# Fitting a nanobody to barrier to autointegration factor

A surface that mixes exposed hydrocarbon with charged side chains sets a binder two tasks: covering the nonpolar atoms, and leaving each nearby charge with water or a partner. The largely helical site considered here, on barrier to autointegration factor from Panagrellus redivivus, is such a surface.

Target sequence: MGEKSVLALPGIGIAYGLRLIGDGYSKAYVLFGKFLILRQDKTQFILWLKQRFGISIYHATNTANCFKEWADQYM

Starting nanobody: QVQLQESGGGLVQAGGSLRLSCAASGNTDSIDYTGWYRQAPGKERELVASINSDGYINYADSVKGRFTISRDNAKNTVYLQMNSLKPEDTAVYYCAALTYDYSADYYSDDNVKMYWGQGTQVTVSS

The predicted pose of the binder on its target:
């Protein structure tokens, strides 16, 4: 997790990933931190990705599901 | 290698307008993202507006409706039209470009390069 690129996340291709990197979200753990700040609420996280970065609901759901599994594994 | 040069900054009264230019040279076909950032004294650098090569545009909430980003591919130049300027918009404005190395075996931010201009001062007097 700590060194994993945001570009390696499910749902994040090059175009979406560059939007994230340009706004300071270059590593998966930084984006995962945002998920945790939103109290692991997949719906709020998906909407934030769509509103801020234009990431489709379909792709953002893949990212949110991955993060929920991560949180469940480490909690 | 990408080089970026900002221009168009200056002193303007509140309510006025300025247009910033970010001219790119070098390997400009490799640019996948161009962003305008600003840094006011004592504050962190923040994203103001960005445009992807696919045309997706994003704005910070503080500038929506007042600022417009656009691109002229023939001139390799990205513009920031700043209208209804406020004293709080006073900052050094930087453009940045991101390139991605598509020849890499795996997707990683290690394959992203970020290039910065030297910045242009915008000062908005009350």
């Amino acid at each position: 997790m700590g060194e994993k690129s945001v570009l390696a996340l499910p749902g994040i291709g090059i175009a979406y990933g560059l939007r994230l990197i340009g706004d300071g979200y270059s590593k998966a753990y930084v984006l995962f931190g945002k998920f945790l700040i939103l109290r692991q609420d997949k719906t709020q996280f998906i909407l934030w990705l769509k509103q801020r970065f234009g990431i489709s609901i379909y792709h953002a759901t893949n990212t949110a599901n991955c993060f929920k599994e991560w949180a469940d594994q480490y909690m | 290698q990408v080089q970026l040069q900002e221009s168009g900054g200056g002193l303007v009264q509140a309510g006025g307008s300025l247009r910033l230019s970010c001219a790119a040279s070098g390997n400009t076909d490799s640019i996948d993202y161009t962003g305008w950032y600003r840094q006011a004294p004592g504050k962190e650098r923040e994203l103001v507006a960005s445009i992807n090569s696919d045309g997706y545009i994003n704005y910070a909430d503080s500038v929506k409706g007042r600022f417009t980003i656009s691109r002229d591919n023939a001139k390799n130049t990205v513009y920031l039209q700043m209208n209804s300027l406020k004293p709080e918009d006073t900052a050094v404005y930087y453009c940045a470009a991101l390139t991605y190395d598509y020849s890499a075996d795996y997707y990683s931010d290690d394959n992203v390069k970020m290039y910065w201009g030297q910045g242009t001062q915008v000062t908005v007097s009350s």

Residues are numbered sequentially along each chain, without an antibody numbering scheme. The binder's CDR1 loop lies over target Leu18, CDR2 surrounds target Arg19, and CDR3 reaches from target Ile14 to Lys27. All structures and binding outcomes here are computed rather than measured. Each variant is made from the best design so far, called the parent, which changes only when a variant improves on it.

Variant 1. D32T and D109Y replace two aspartates. The first touches target Leu18, while the second hydrogen-bonds to target Ser5, touches Ser26 and forms a salt bridge with Lys27. Predicted binding falls far behind the parent's. No reliable pose emerges, so contacts cannot explain the result.

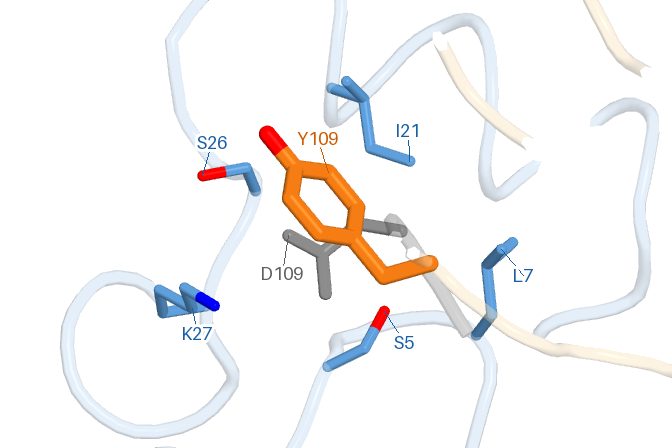
D109Y, with the old side chain gray, the new one orange, and target residues including Ser5 and Lys27 blue. Each close-up shows one of several predicted models, with close polar atoms joined by dashes; some don't hold up in repeat predictions, and the text doesn't count them.

Variant 2. Y56F removes a hydroxyl bonded to the backbone of target Gly54, and M114R replaces a methionine with no lasting contact. Modelled engagement of the target strengthens, and this variant becomes the parent. The ring still lies against target Arg19, Phe53 and Gly54, the arginine grazes target Ile21 and Gly22, and binder Asp109 also reaches that isoleucine. This comparison alone cannot apportion the credit.

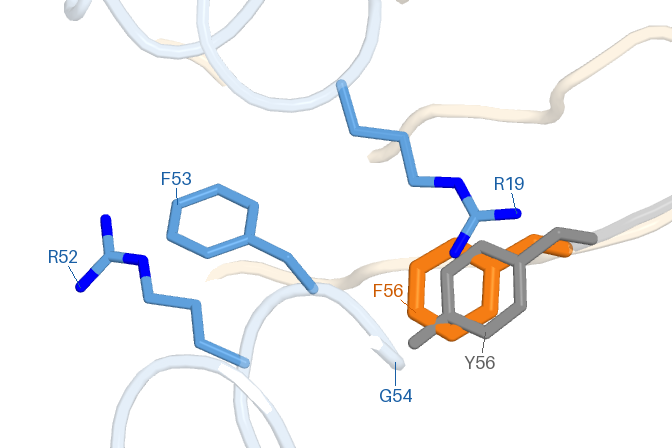
Y56F beside target Arg19, Phe53 and Gly54.

Variant 3. F56Q replaces that ring, and V112Y enlarges a valine resting on target Leu18. The predicted outcome is a steep decline in binding. The glutamine retains only target Arg19, and the tyrosine meets target Ile21 instead of Leu18. Lost nonpolar contact at either position could be responsible.

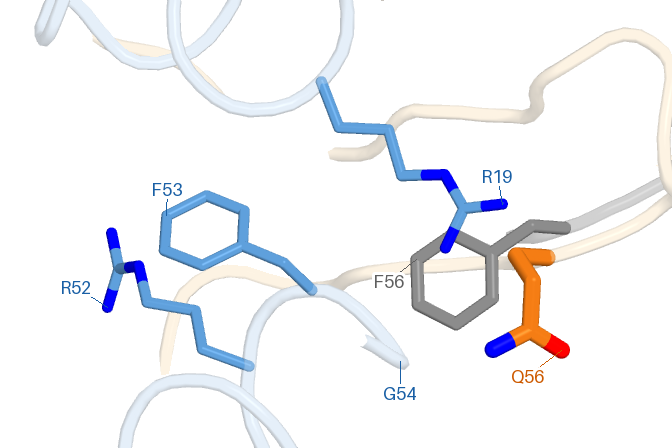
F56Q beside target Arg19, Phe53 and Gly54.

Variant 4. N52F replaces an asparagine hydrogen-bonded to target Arg19, and N58Y one that brushes target Asp23 and Arg52. The computed interface is about as good as the parent's, so neither replacement is kept. The phenylalanine covers target Ala15, Leu18 and Arg19, and the tyrosine leans on target Arg52. Added packing may offset the lost hydrogen bond.

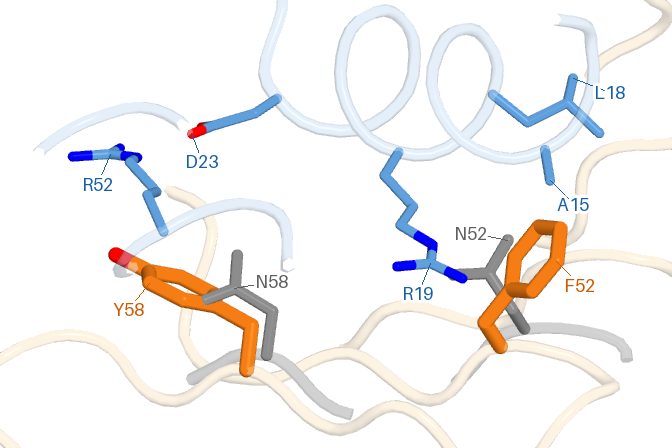
N52F and N58Y with target Ala15, Leu18, Arg19 and Arg52.

Variant 5. F56L puts a branched side chain in place of the ring spanning target Arg19, Phe53 and Gly54. Predicted binding trails the parent's by a wide margin. Leucine reaches only Phe53, which suggests that the position needs a ring's breadth as well as its nonpolar character.

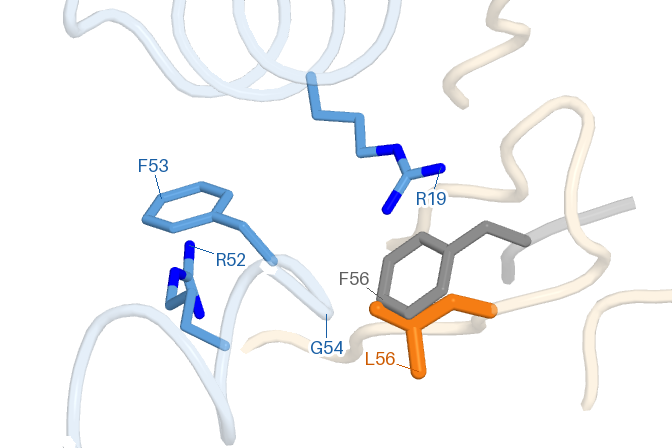
F56L near target Arg19, Phe53 and Gly54.

Variant 6. D110G removes a carboxylate that, in the parent, only skims target Lys27. Modelled engagement persists essentially unchanged, and the parent stays. Glycine makes no lasting contact, so the aspartate appears dispensable, perhaps because binder Asp109 already pairs with the lysine.

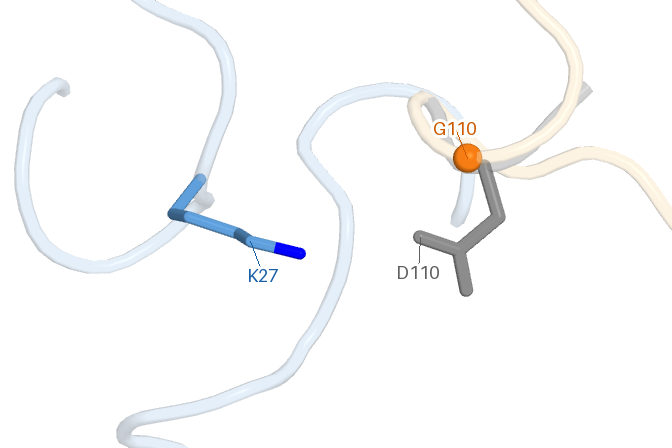
D110G near target Lys27.

Variant 7. F56M replaces the ring beside target Phe53, and D109Y the aspartate bonded to target Ser5 and Lys27. The expected result is a large drop in binding. Methionine misses Phe53, while tyrosine touches target Ser5 and Ile21 without the former hydrogen bonds or salt bridge. New hydrogen bonds from binder Tyr33 and Asn58 to target Asp23 apparently cannot compensate.

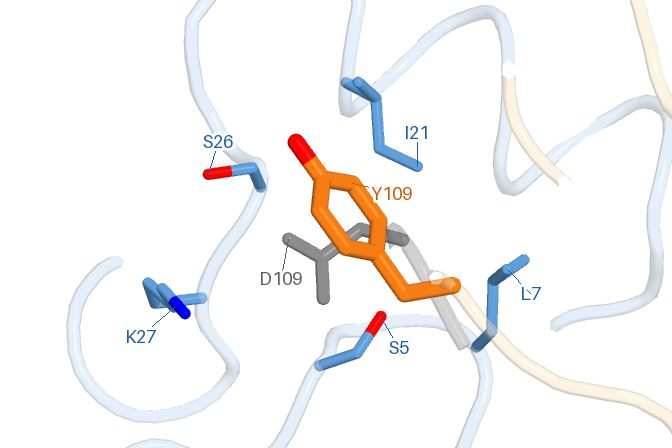
D109Y among target Ser5, Ile21 and Lys27.

Variant 8. D32F replaces an aspartate against target Leu18, and S108T a serine that grazes target Ser5 and Leu7. The computed interface is worse than the parent's. Both new residues keep those contacts, but binder framework residues Tyr37 and Leu47 lose their hold on target Gly22 and Asp23, respectively. The nanobody may sit less favorably as a whole.

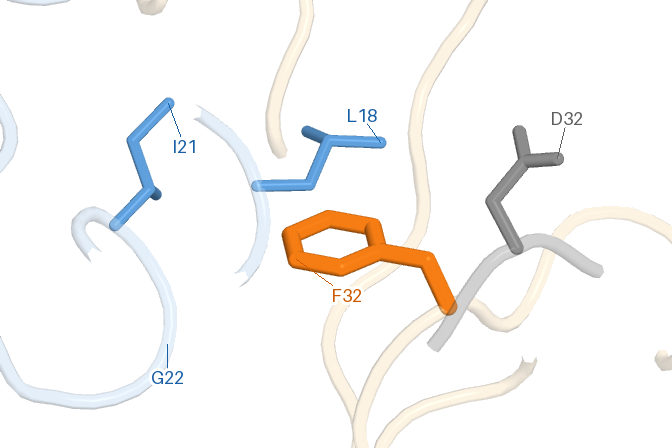
D32F with target Leu18, Ile21 and Gly22.

Variant 9. Y100K replaces a tyrosine lying across target Leu7 and Ile14. Predicted binding is far below the parent's. Lysine keeps only Ile14, and binder Tyr107 loses both residues, although binder Tyr106 gains contact with Ile14. A flexible, charged chain probably covers this nonpolar patch poorly and lets CDR3 rearrange.

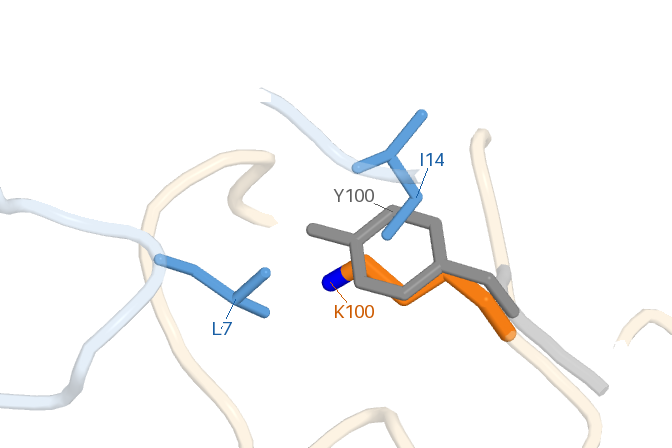
Y100K beside target Leu7 and Ile14.

Variant 10. Y33L replaces a ring covering target Leu18, Arg19 and Gly22, and L98T a leucine that also meets Leu18. Modelled engagement wanes sharply. Both smaller residues make only glancing contacts, and binder Asn52 no longer packs against target Arg19. The pair probably leaves the center of the interface underfilled.

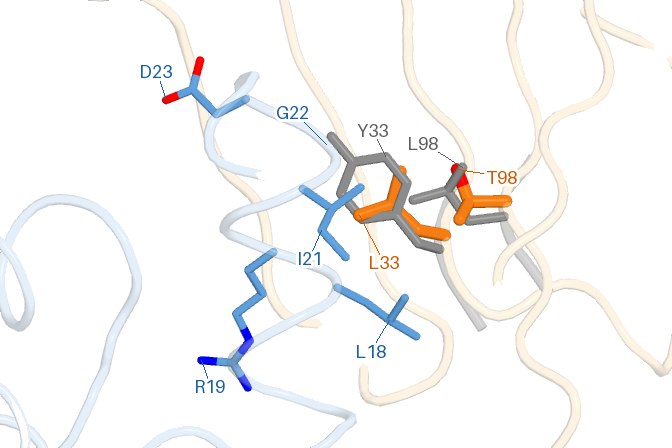
Y33L and L98T with target Leu18, Arg19 and Gly22.

Variant 11. D54Y replaces the aspartate that forms a salt bridge with target Arg19. The predicted consequence is a large loss of binding. Tyrosine merely brushes target Ala15. Since a neutral ring cannot balance the arginine's charge, the missing ion pair is the likely cause.

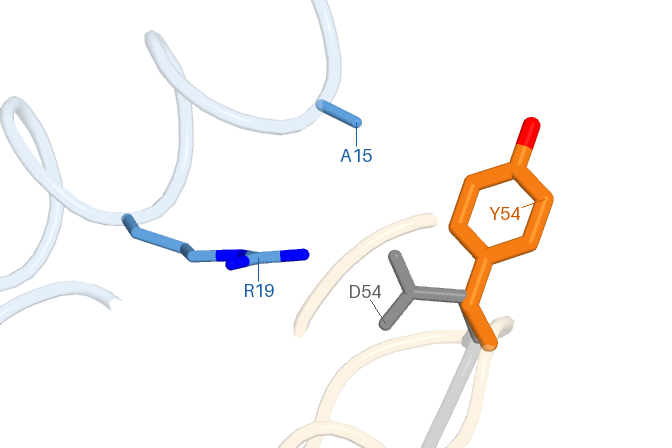
D54Y near target Ala15 and Arg19.

Variant 12. Y33T alone replaces the ring over target Leu18, Arg19 and Gly22. The computed interface is poorer than the parent's. Threonine scarcely reaches Leu18, and binder Leu98 and Val112 lose that residue too. The tyrosine thus seems both to cover the helix and to keep its neighbors seated.

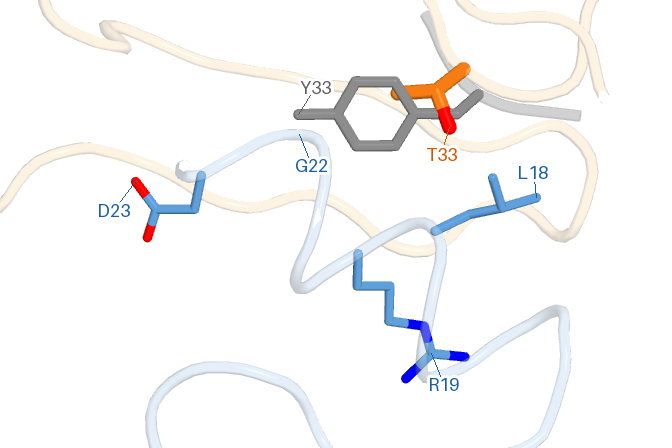
Y33T beside target Leu18, Arg19 and Gly22.

Variant 13. L98W enlarges the leucine on target Leu18, and Y102F removes the hydroxyl from a ring on target Ile14. Predicted binding lags far behind the parent's. The phenylalanine keeps its contact, whereas tryptophan shifts to target Ile21 and Gly22, and binder Tyr33 and Asn52 lose their packing against target Arg19. Crowding by tryptophan is plausible, though its effect is not isolated.

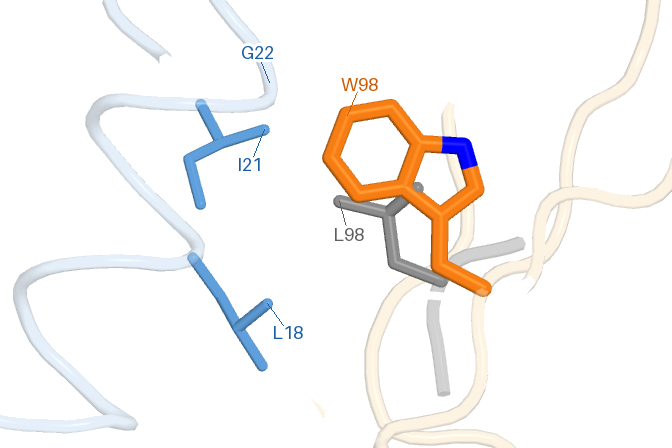
L98W with target Leu18, Ile21 and Gly22.

Variant 14. D109S and D110N neutralize two aspartates, the first bonded to target Ser5 and Lys27, the second just reaching that lysine. Modelled engagement weakens. Serine makes only faint contacts, and asparagine has no stable partner. Because position 110 tolerates glycine, the loss probably arises at position 109.

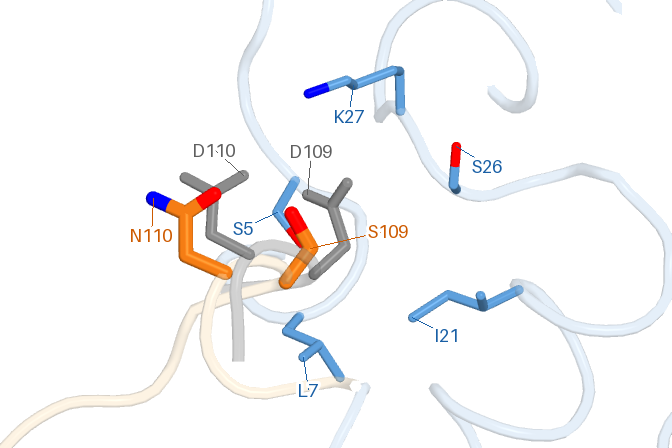
D109S and D110N near target Ser5, Ser26 and Lys27.

Variant 15. L98R and Y102D replace residues resting on target Leu18 and Ile14, respectively. The expected outcome is a severe decline in binding. The nanobody cannot be placed with confidence, so its contacts are unknown. One possible reason is the cost of stripping water from charges that face hydrocarbon.

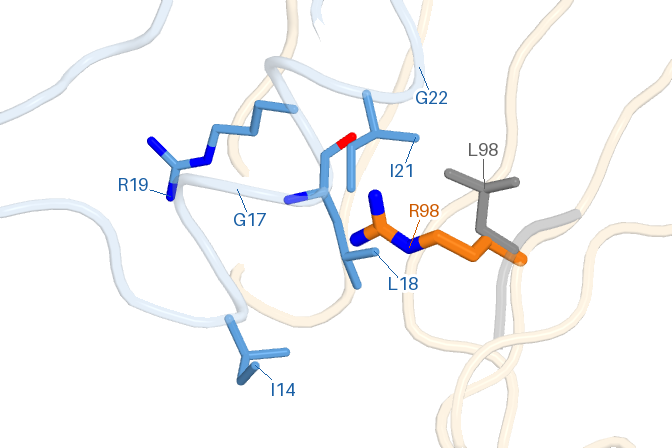
L98R, overlaid on the parent's pose, with target Ile14, Leu18 and Ile21.

Variant 16. L98I moves the branch point of the side chain touching target Leu18. The computed interface is less favorable than the parent's. Isoleucine only skims target Leu18, Ile21 and Gly22, and binder Tyr33 and Asn52 stop packing against target Arg19. As the two side chains are isomers, shape appears to matter here.

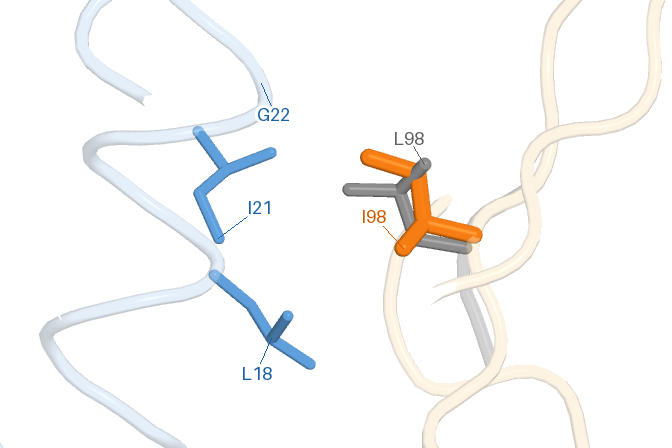
L98I beside target Leu18, Ile21 and Gly22.

Variant 17. F56Y returns a hydroxyl to the ring against target Arg19, Phe53 and Gly54. Predicted binding resembles that of the parent, which is retained. The hydrogen bond to the Gly54 backbone reappears without evident benefit. Since either ring serves, the gain in variant 2 probably comes from M114R.

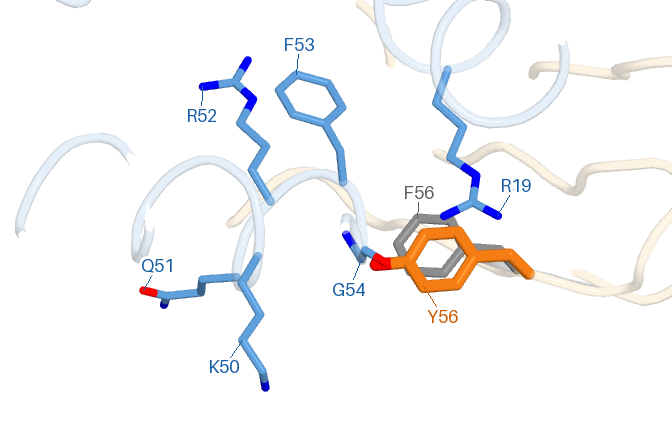
F56Y with target Arg19, Phe53 and Gly54.

Variant 18. F56D replaces the same ring with a carboxylate, and D109L replaces the carboxylate at target Ser5 and Lys27 with hydrocarbon. Modelled engagement diminishes greatly. The new aspartate only grazes target Arg19, while leucine fits against the old neighbors but forms no hydrogen bonds or salt bridge. Either loss could account for the result.

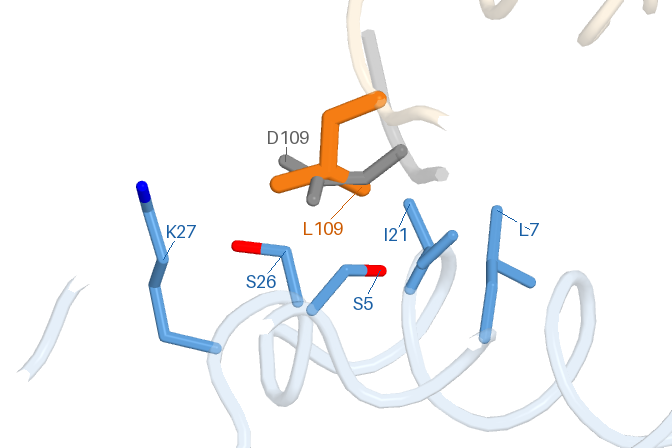
D109L among target Ser5, Ile21, Ser26 and Lys27.

Variant 19. N58G removes a side chain in light contact with target Asp23 and Arg52. The predicted outcome is an improvement in binding, and the replacement is kept. Glycine has no lasting contact, and binder Tyr107 loses target Leu7, so the contacts do not explain the gain.

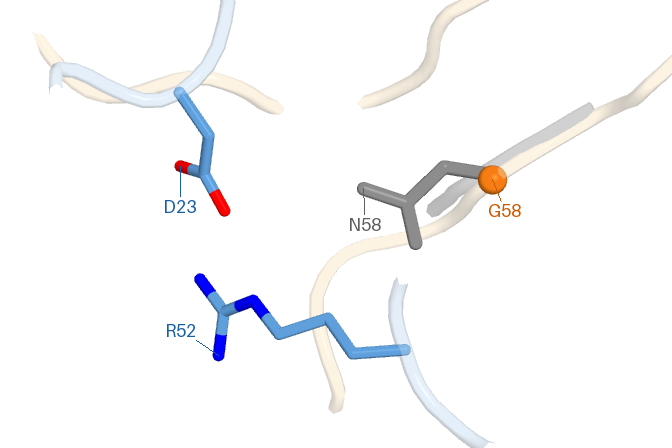
N58G near target Asp23 and Arg52.

Variant 19 is the best design overall. It carries Y56F, N58G and M114R and is predicted to bind far better than the starting nanobody. In its confidently modelled complex, binder Arg114 hydrogen-bonds to the backbone of target Ile21.

Final sequence: QVQLQESGGGLVQAGGSLRLSCAASGNTDSIDYTGWYRQAPGKERELVASINSDGFIGYADSVKGRFTISRDNAKNTVYLQMNSLKPEDTAVYYCAALTYDYSADYYSDDNVKRYWGQGTQVTVSS

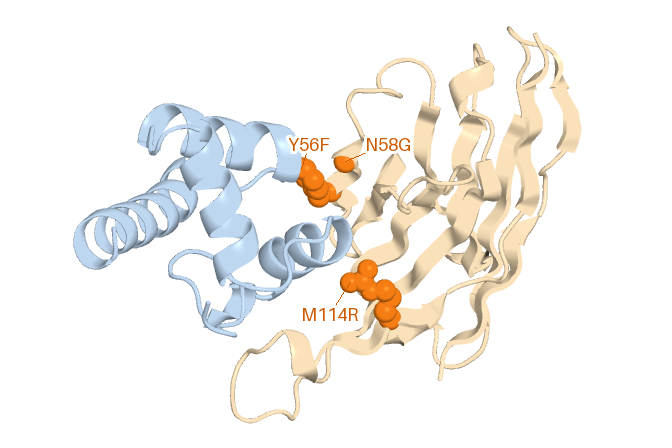
The final complex, with the target pale blue, the binder pale orange and side chains that differ from the start as orange spheres.

For this target, the predictions favor a closely fitted nonpolar center flanked by two carboxylates. At the center, binder Tyr33 and Leu98 cover target Leu18, and binder Tyr100 covers target Leu7 and Ile14. On the flanks, binder Asp54 pairs with target Arg19, and binder Asp109 bonds to target Ser5 and Lys27. Binder position 56 does best with phenylalanine or tyrosine, broad enough to span target Arg19, Phe53 and Gly54.

The predictions also favor glycine at binder position 58 and probably arginine at 114, while position 110 can do without its side chain. They argue against neutralizing either flanking aspartate, trading the rings at 33, 56 or 100 for nonaromatic side chains, and altering the size, branching or polarity of Leu98.